Shaping a minibinder against a bifunctional RNase H/acid phosphatase

A tyrosine flanked by an arginine and a lysine marked this site, offering an aromatic ring between two positive charges on one loop. The target was a bifunctional RNase H/acid phosphatase from the Microgenomates group, possibly just one domain of it, and the binder had 79 residues. All structures and binding outcomes here were computed predictions, not measurements.

Target: MSTLTIHTDGGSRGNPGPAACAAVFLNPDREVVYSTSRYLGHTTNNEAEYRGVILALETILADLNKYSEFSSLQFVLDSELVVFQLTGRYKIKNTNLQQLATTTHQLIRQINKPTSFTHVKRHLNTLPDELLNQELDRH

Starting binder: MTIREILEKKFKELEEMLKKFFKEKDSFEKLLKEQAAYFILFDILDIVNKYGSEEDKKWVDEEFDKVYEKFYPGKKSGD

Modelled complex:
Amino acid sequence: MSTLTIHTDGGSRGNPGPAACAAVFLNPDREVVYSTSRYLGHTTNNEAEYRGVILALETILADLNKYSEFSSLQFVLDSELVVFQLTGRYKIKNTNLQQLATTTHQLIRQINKPTSFTHVKRHLNTLPDELLNQELDRH
Amino acid sequence: MTIREILEKKFKELEEMLKKFFKEKDSFEKLLKEQAAYFILFDILDIVNKYGSEEDKKWVDEEFDKVYEKFYPGKKSGD
């Protein structure tokens, strides 16, 4: 079993405000094998967090052969809300977040690999945070 | 089958999968059951939002409240 670990983050300056998201891909030896970021325009913090997960899933789906050696995906976020909503532990009331969660699961289904979501403390999720802030600084 | 009958069946499948998930001791099998449960949950949302009446949407919201009360007592949405 070979797991691709993906740290994602998203944030805005203001809520809503200028926003970005990022993803950092780690192999089982914890080496960075890919990273990416995206400017989101004006969104909320929670929407940006979801878009980080979606950015990573879109990246994997666009190049399935590159990631075929990994039999499972592990997403790591510092957002408890997003992790609990994506695993079904929190009911999603916000219509925009509900749509983003639906999109996320459609992408997971297309990729067709076991996929987990893990919440960690913010200090354990610094790599994507650094990338998203660099993205915001460029805009 | 009507939209309501499809949704009722999906809620039964969701509840049965959640029961299996909470009983499961093996971490990998537990992950697979968690993933299966949320696929069912998001299928329900997709069906009702695309094809359901406003009464279907209200009914689905109420049924989700019952599921969360049963399996995740005391948990609240943060959104």

The binder's second helix lay against the target helix bearing H105 and R109 and reached target P114 to S116. Its third helix and tail met the target loop of R89, Y90 and K91. Each trial made one or two swaps in the reference, the best design up to that point.

The K75E variant was predicted to bind more strongly and became the reference. In the binder's tail, lysine had packed on target Y90. Glutamate kept that contact and added packing and a salt bridge with target R89, plausibly helping by replacing a like charge with an opposite one.

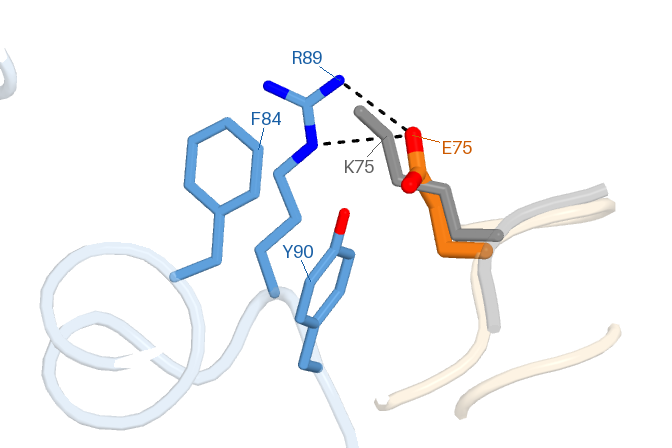
K75E near target F84, R89 and Y90, with the old side chain gray, the new one orange and target residues blue. In every panel, a dashed line is a polar contact in that particular model; the text follows the consensus of the predictions, so the two can differ.

Checked in silico, E34D+F42L looked like a large step down. On the second helix, E34 had packed on target T87, and F42 on target I92, A101, T102 and H105. Both side chains became smaller, but the variant had no reliable pose from which to assign blame.

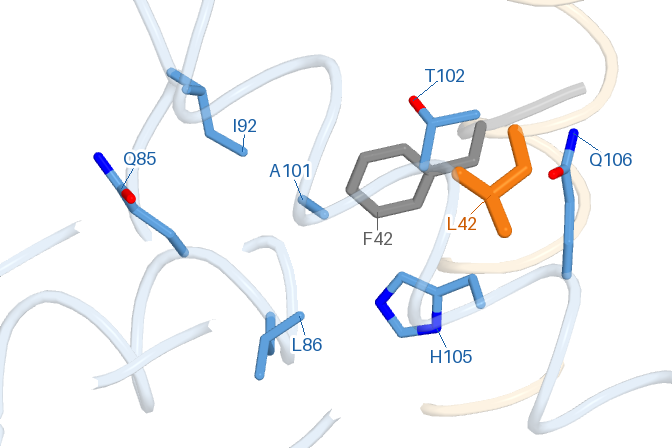
F42L laid onto the earlier pose, near target I92, A101, T102 and H105.

With Y72N+S77Q, much predicted affinity was lost. In the tail, Y72 had packed on target R89, while S77 had hydrogen-bonded to target Q85 and the K91 backbone. Neither replacement held a steady contact, and binder Y68 also lost part of its hold on the loop.

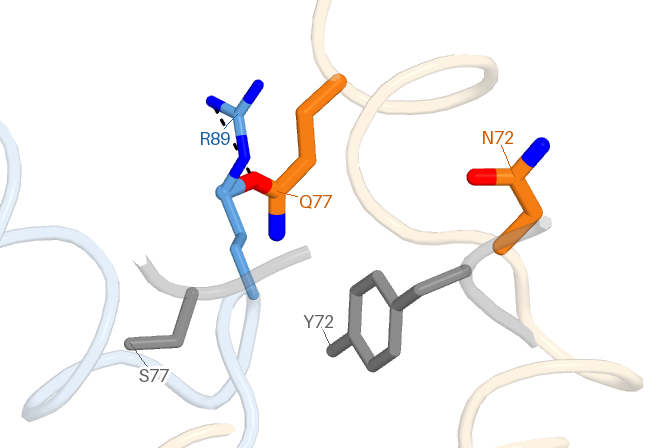
Y72N+S77Q near target R89, with the old binder laid onto the new pose.

On evaluation, E34D+Y68F was expected to bind far more weakly than the reference. Y68, on the third helix, had packed along target G88 to K91 and hydrogen-bonded to the G88 backbone. Phenylalanine lacked the hydroxyl for that bond, but no dependable pose emerged, and E34D, present in both trials that had lost the pose, was equally suspect.

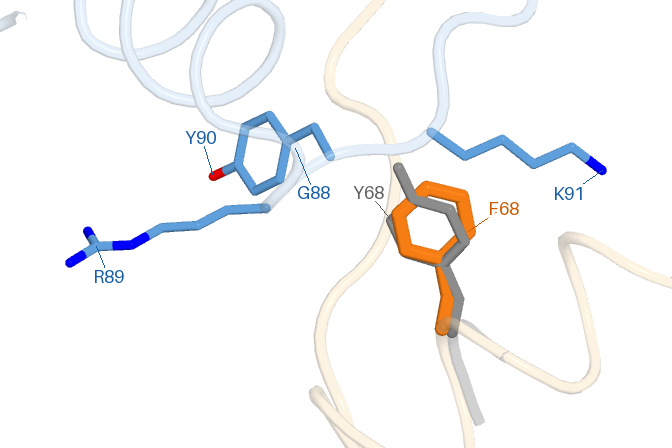
Y68F beside target G88, R89, Y90 and K91.

The Y72F+E75M variant was predicted to bind less strongly. F72 only grazed target G88, where tyrosine had packed on R89. M75 packed on target F84, R89 and Y90 but could form no salt bridge. Binder E34 paired with R89 instead, apparently without making up the difference.

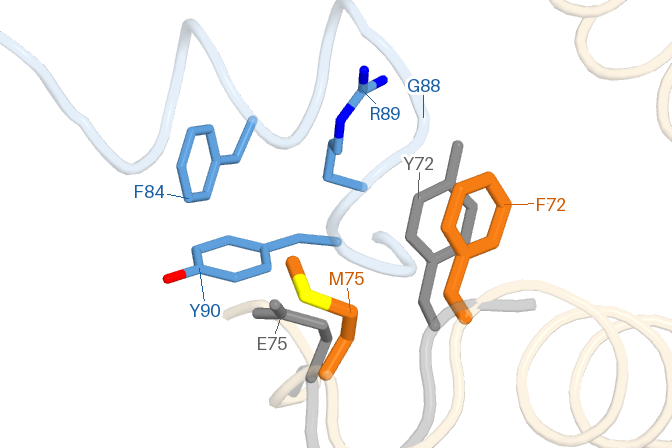
Y72F+E75M near target F84, G88, R89 and Y90.

In silico, F42S+N49H looked like an upgrade, and both swaps were carried forward. Serine kept only target H105 of the ring's former partners. Farther along the second helix, N49 had scarcely reached target Q98, whereas histidine packed on and hydrogen-bonded to Q99. Binder F64, Y72 and D79 also gained loop contacts, so the source of the benefit remained open.

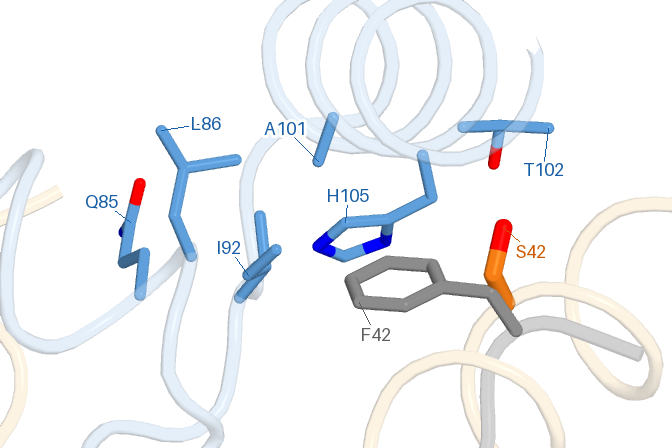
F42S facing target I92, A101, T102 and H105.

As a result of L31Y+L41I, computed affinity fell sharply. L31 had packed on target S116; tyrosine spread across P114 to S116 and bonded to the T115 backbone. I41 newly reached target G88. However, binder F28 and L32 left P114, and binder Q35 lost its own bond to T115, suggesting that the new contacts displaced more useful ones.

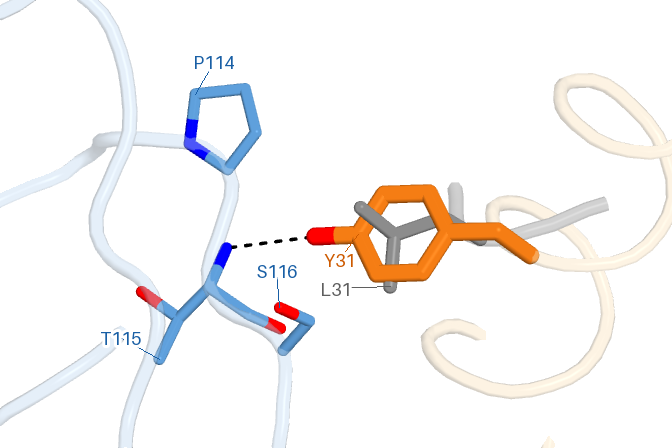
L31Y beside target P114, T115 and S116.

The D43Q binder was modelled as far weaker than the reference. Aspartate on the second helix had formed a salt bridge with target R109, whereas neutral glutamine found no stable partner. Binder F39 and S42 also lost contacts, so the charge pair probably steadied this whole stretch.

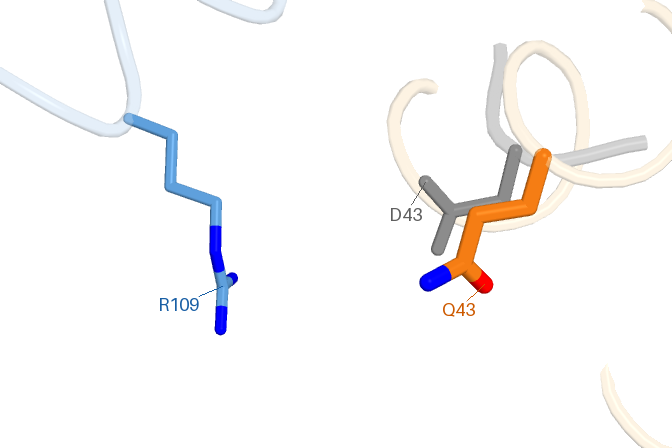
D43Q opposite target R109.

The G78P variant was expected to bind more strongly, and it became the reference. Glycine in the tail had only brushed target L81. Proline packed on L81 and Y90, and binder S77 also settled against Y90. The ring added nonpolar surface and may have stiffened the tail in a useful shape.

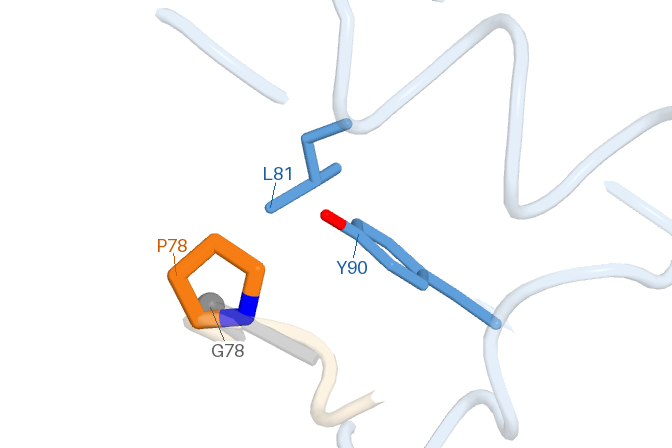
G78P beside target L81 and Y90.

The reversal E75K looked like a major downgrade in silico. Lysine still packed on target Y90 but lost the packing and salt bridge with R89, supporting the charge explanation from the first trial.

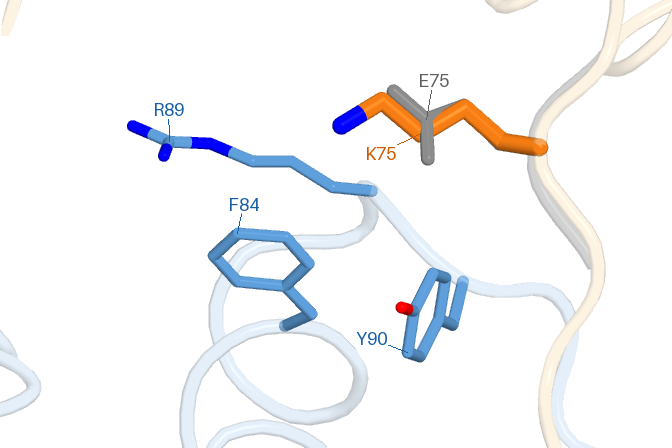
E75K near target F84, R89 and Y90.

L32K caused a large loss of predicted affinity. Leucine on the second helix had packed on target P114, and lysine made no lasting contact. Proline's nonpolar ring offered nothing to a charged group, which probably explained the loss, though contacts shifted elsewhere too.

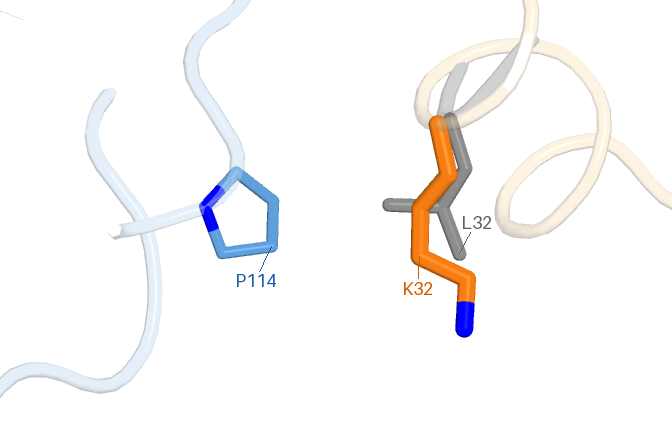
L32K beside target P114.

When evaluated, D65L+S77N was predicted to bind far more weakly than the reference. D65, on the third helix, had formed a salt bridge with target K91, which leucine could not make. S77 had contacted target Q85, Y90 and K93. Without a trustworthy pose, the two effects could not be separated.

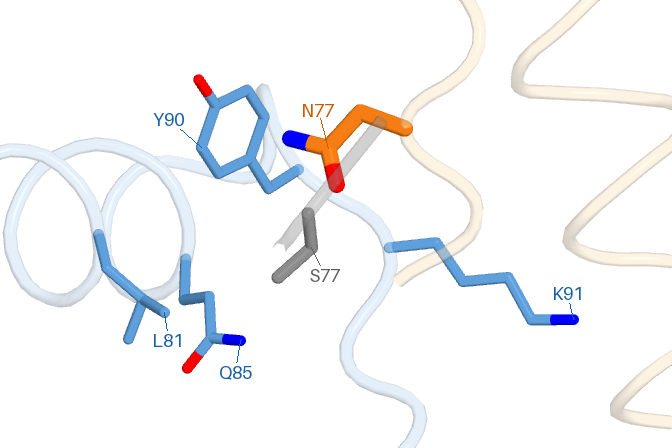
S77N laid onto the earlier pose, near target L81, Q85, Y90 and K91.

The L31E variant was predicted to bind much less strongly. Leucine had packed on target S116, which glutamate hardly reached. A charge may have suited this strand poorly, but so small a contact change did not explain so large a drop.

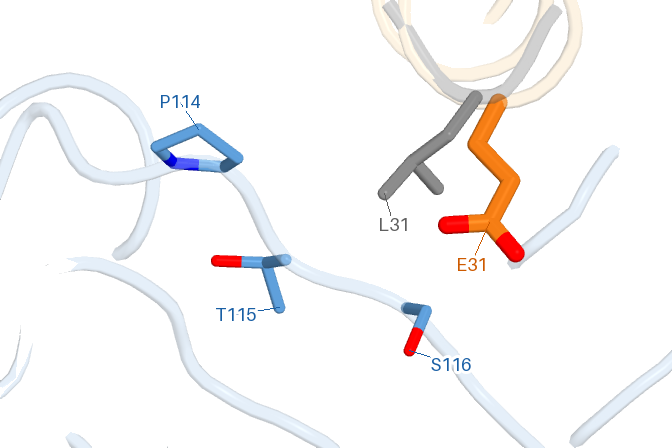
L31E near target P114, T115 and S116.

Checked in silico, E75D appeared to be a downgrade. Aspartate kept both the packing on target R89 and Y90 and the salt bridge with R89, so the contacts gave no explanation. Being one carbon shorter, it perhaps made them with poorer geometry.

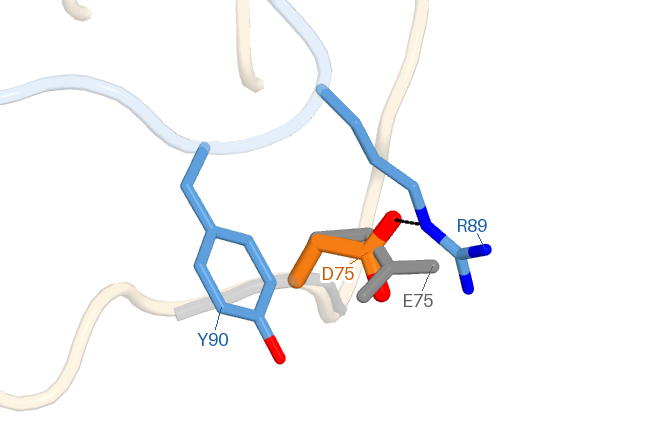
E75D beside target R89 and Y90.

Through Y38R+S42F, predicted affinity was gained, and this design became the reference. Y38, on the second helix, had packed on target T87, H105 and I108 and bonded to the T115 backbone. Arginine, long and rich in hydrogen-bond donors, kept all but I108, reached F117, and added bonds to H105 and the L86 backbone. The restored F42 again covered target I92, A101 and T102 alongside H105, and binder D46 gained a bond to target Q106. Either swap, or both, could have supplied the benefit.

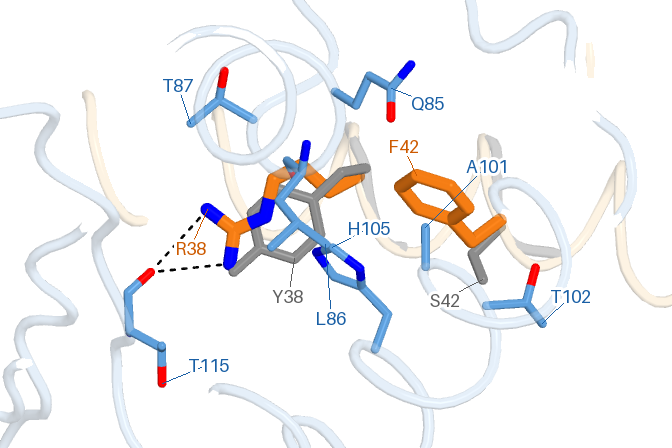
Y38R+S42F near target L86, T87, A101, T102, H105 and T115.

The R38W+L45K binder was computed to be far weaker than the reference. Bulky tryptophan was unlikely to reproduce arginine's several hydrogen bonds, and lysine put a charge where L45 had packed on target Q98. No convincing pose was found to test either explanation.

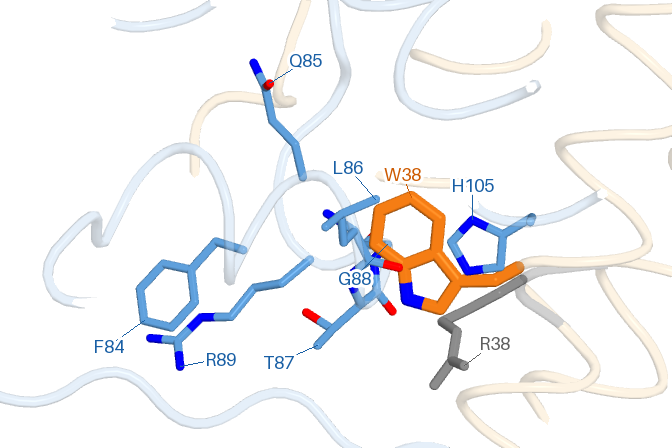
R38W laid onto the earlier pose, near target L86, T87 and H105.

The S77E variant was expected to bind about as strongly, and the reference stayed unchanged. Glutamate preserved serine's bond to target Q85 and packing on Y90, and added L81 and K93. Binder P78 meanwhile lost L81 and Y90, so the longer side chain seemed to trade one set of contacts for another.

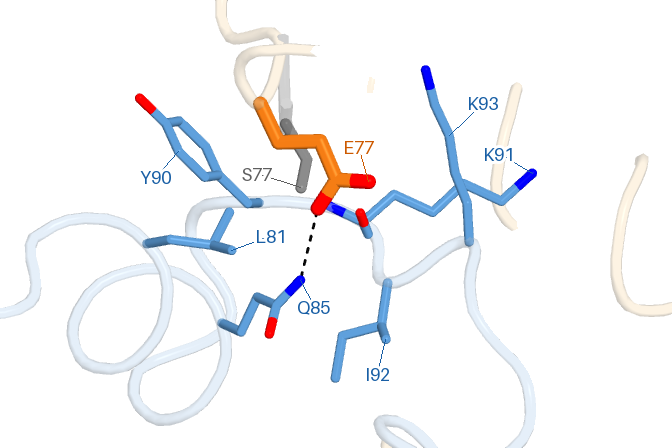
S77E near target L81, Q85, Y90 and K93.

In silico, F42L+E75L looked like a steep downgrade. L42 kept target T102 and H105 and reached Q106 but left I92 and A101, while binder R38 and F39 lost contacts with H105. L75 had no salt bridge and only skimmed target R89. Since serine had been tolerated at 42 and every departure from E75 had fared worse, the missing charge was a likely contributor.

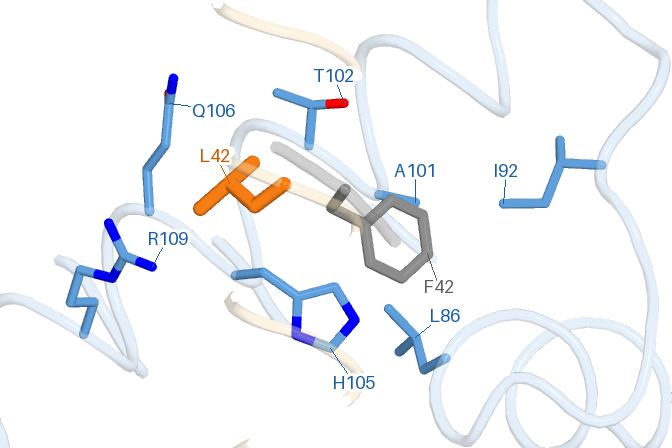
F42L near target I92, A101, T102, H105 and Q106.

The best design overall carried Y38R+N49H+K75E+G78P, with F42 back in place. It was predicted to bind far more strongly than the starting binder, with a confidently modelled interface, although H49 no longer held a steady target contact.

Final binder: MTIREILEKKFKELEEMLKKFFKEKDSFEKLLKEQAARFILFDILDIVHKYGSEEDKKWVDEEFDKVYEKFYPGEKSPD

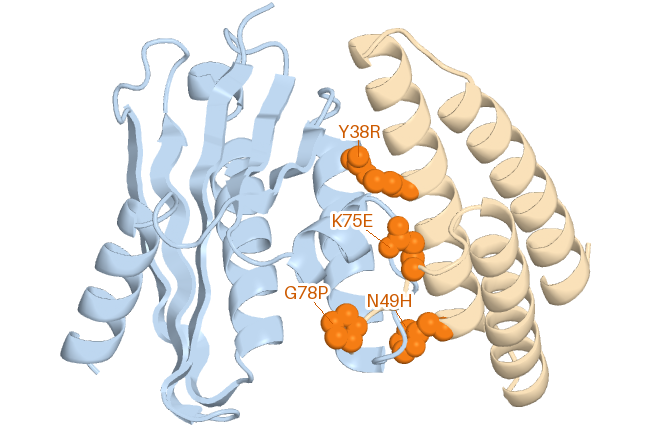
The final complex, with the target pale blue, the binder pale orange and side chains differing from the start as orange spheres.

The predictions favored acidic binder residues opposite the target's positive charges: glutamate at 75 for R89 and aspartate at 43 for R109. They also favored leucines at 31 and 32 against target S116 and P114, and proline at 78 against target L81 and Y90. Arginine at 38 with phenylalanine at 42 suited the surface around target H105, though only as a tested pair. Binder D61 and D65 paired with target K91, Y68 and Y72 lined the same loop, and Q35 and D79 bonded to target backbone, but none was changed alone. Position 77 accepted serine or glutamate.

The changes to avoid, by these predictions, were charges at 31 or 32, a neutral residue at 43, and a reversed or shortened charge at 75. Paired swaps that shortened E34 or replaced either loop-facing tyrosine also fared poorly. Added contacts offered little when they came at the expense of those a neighbor already made.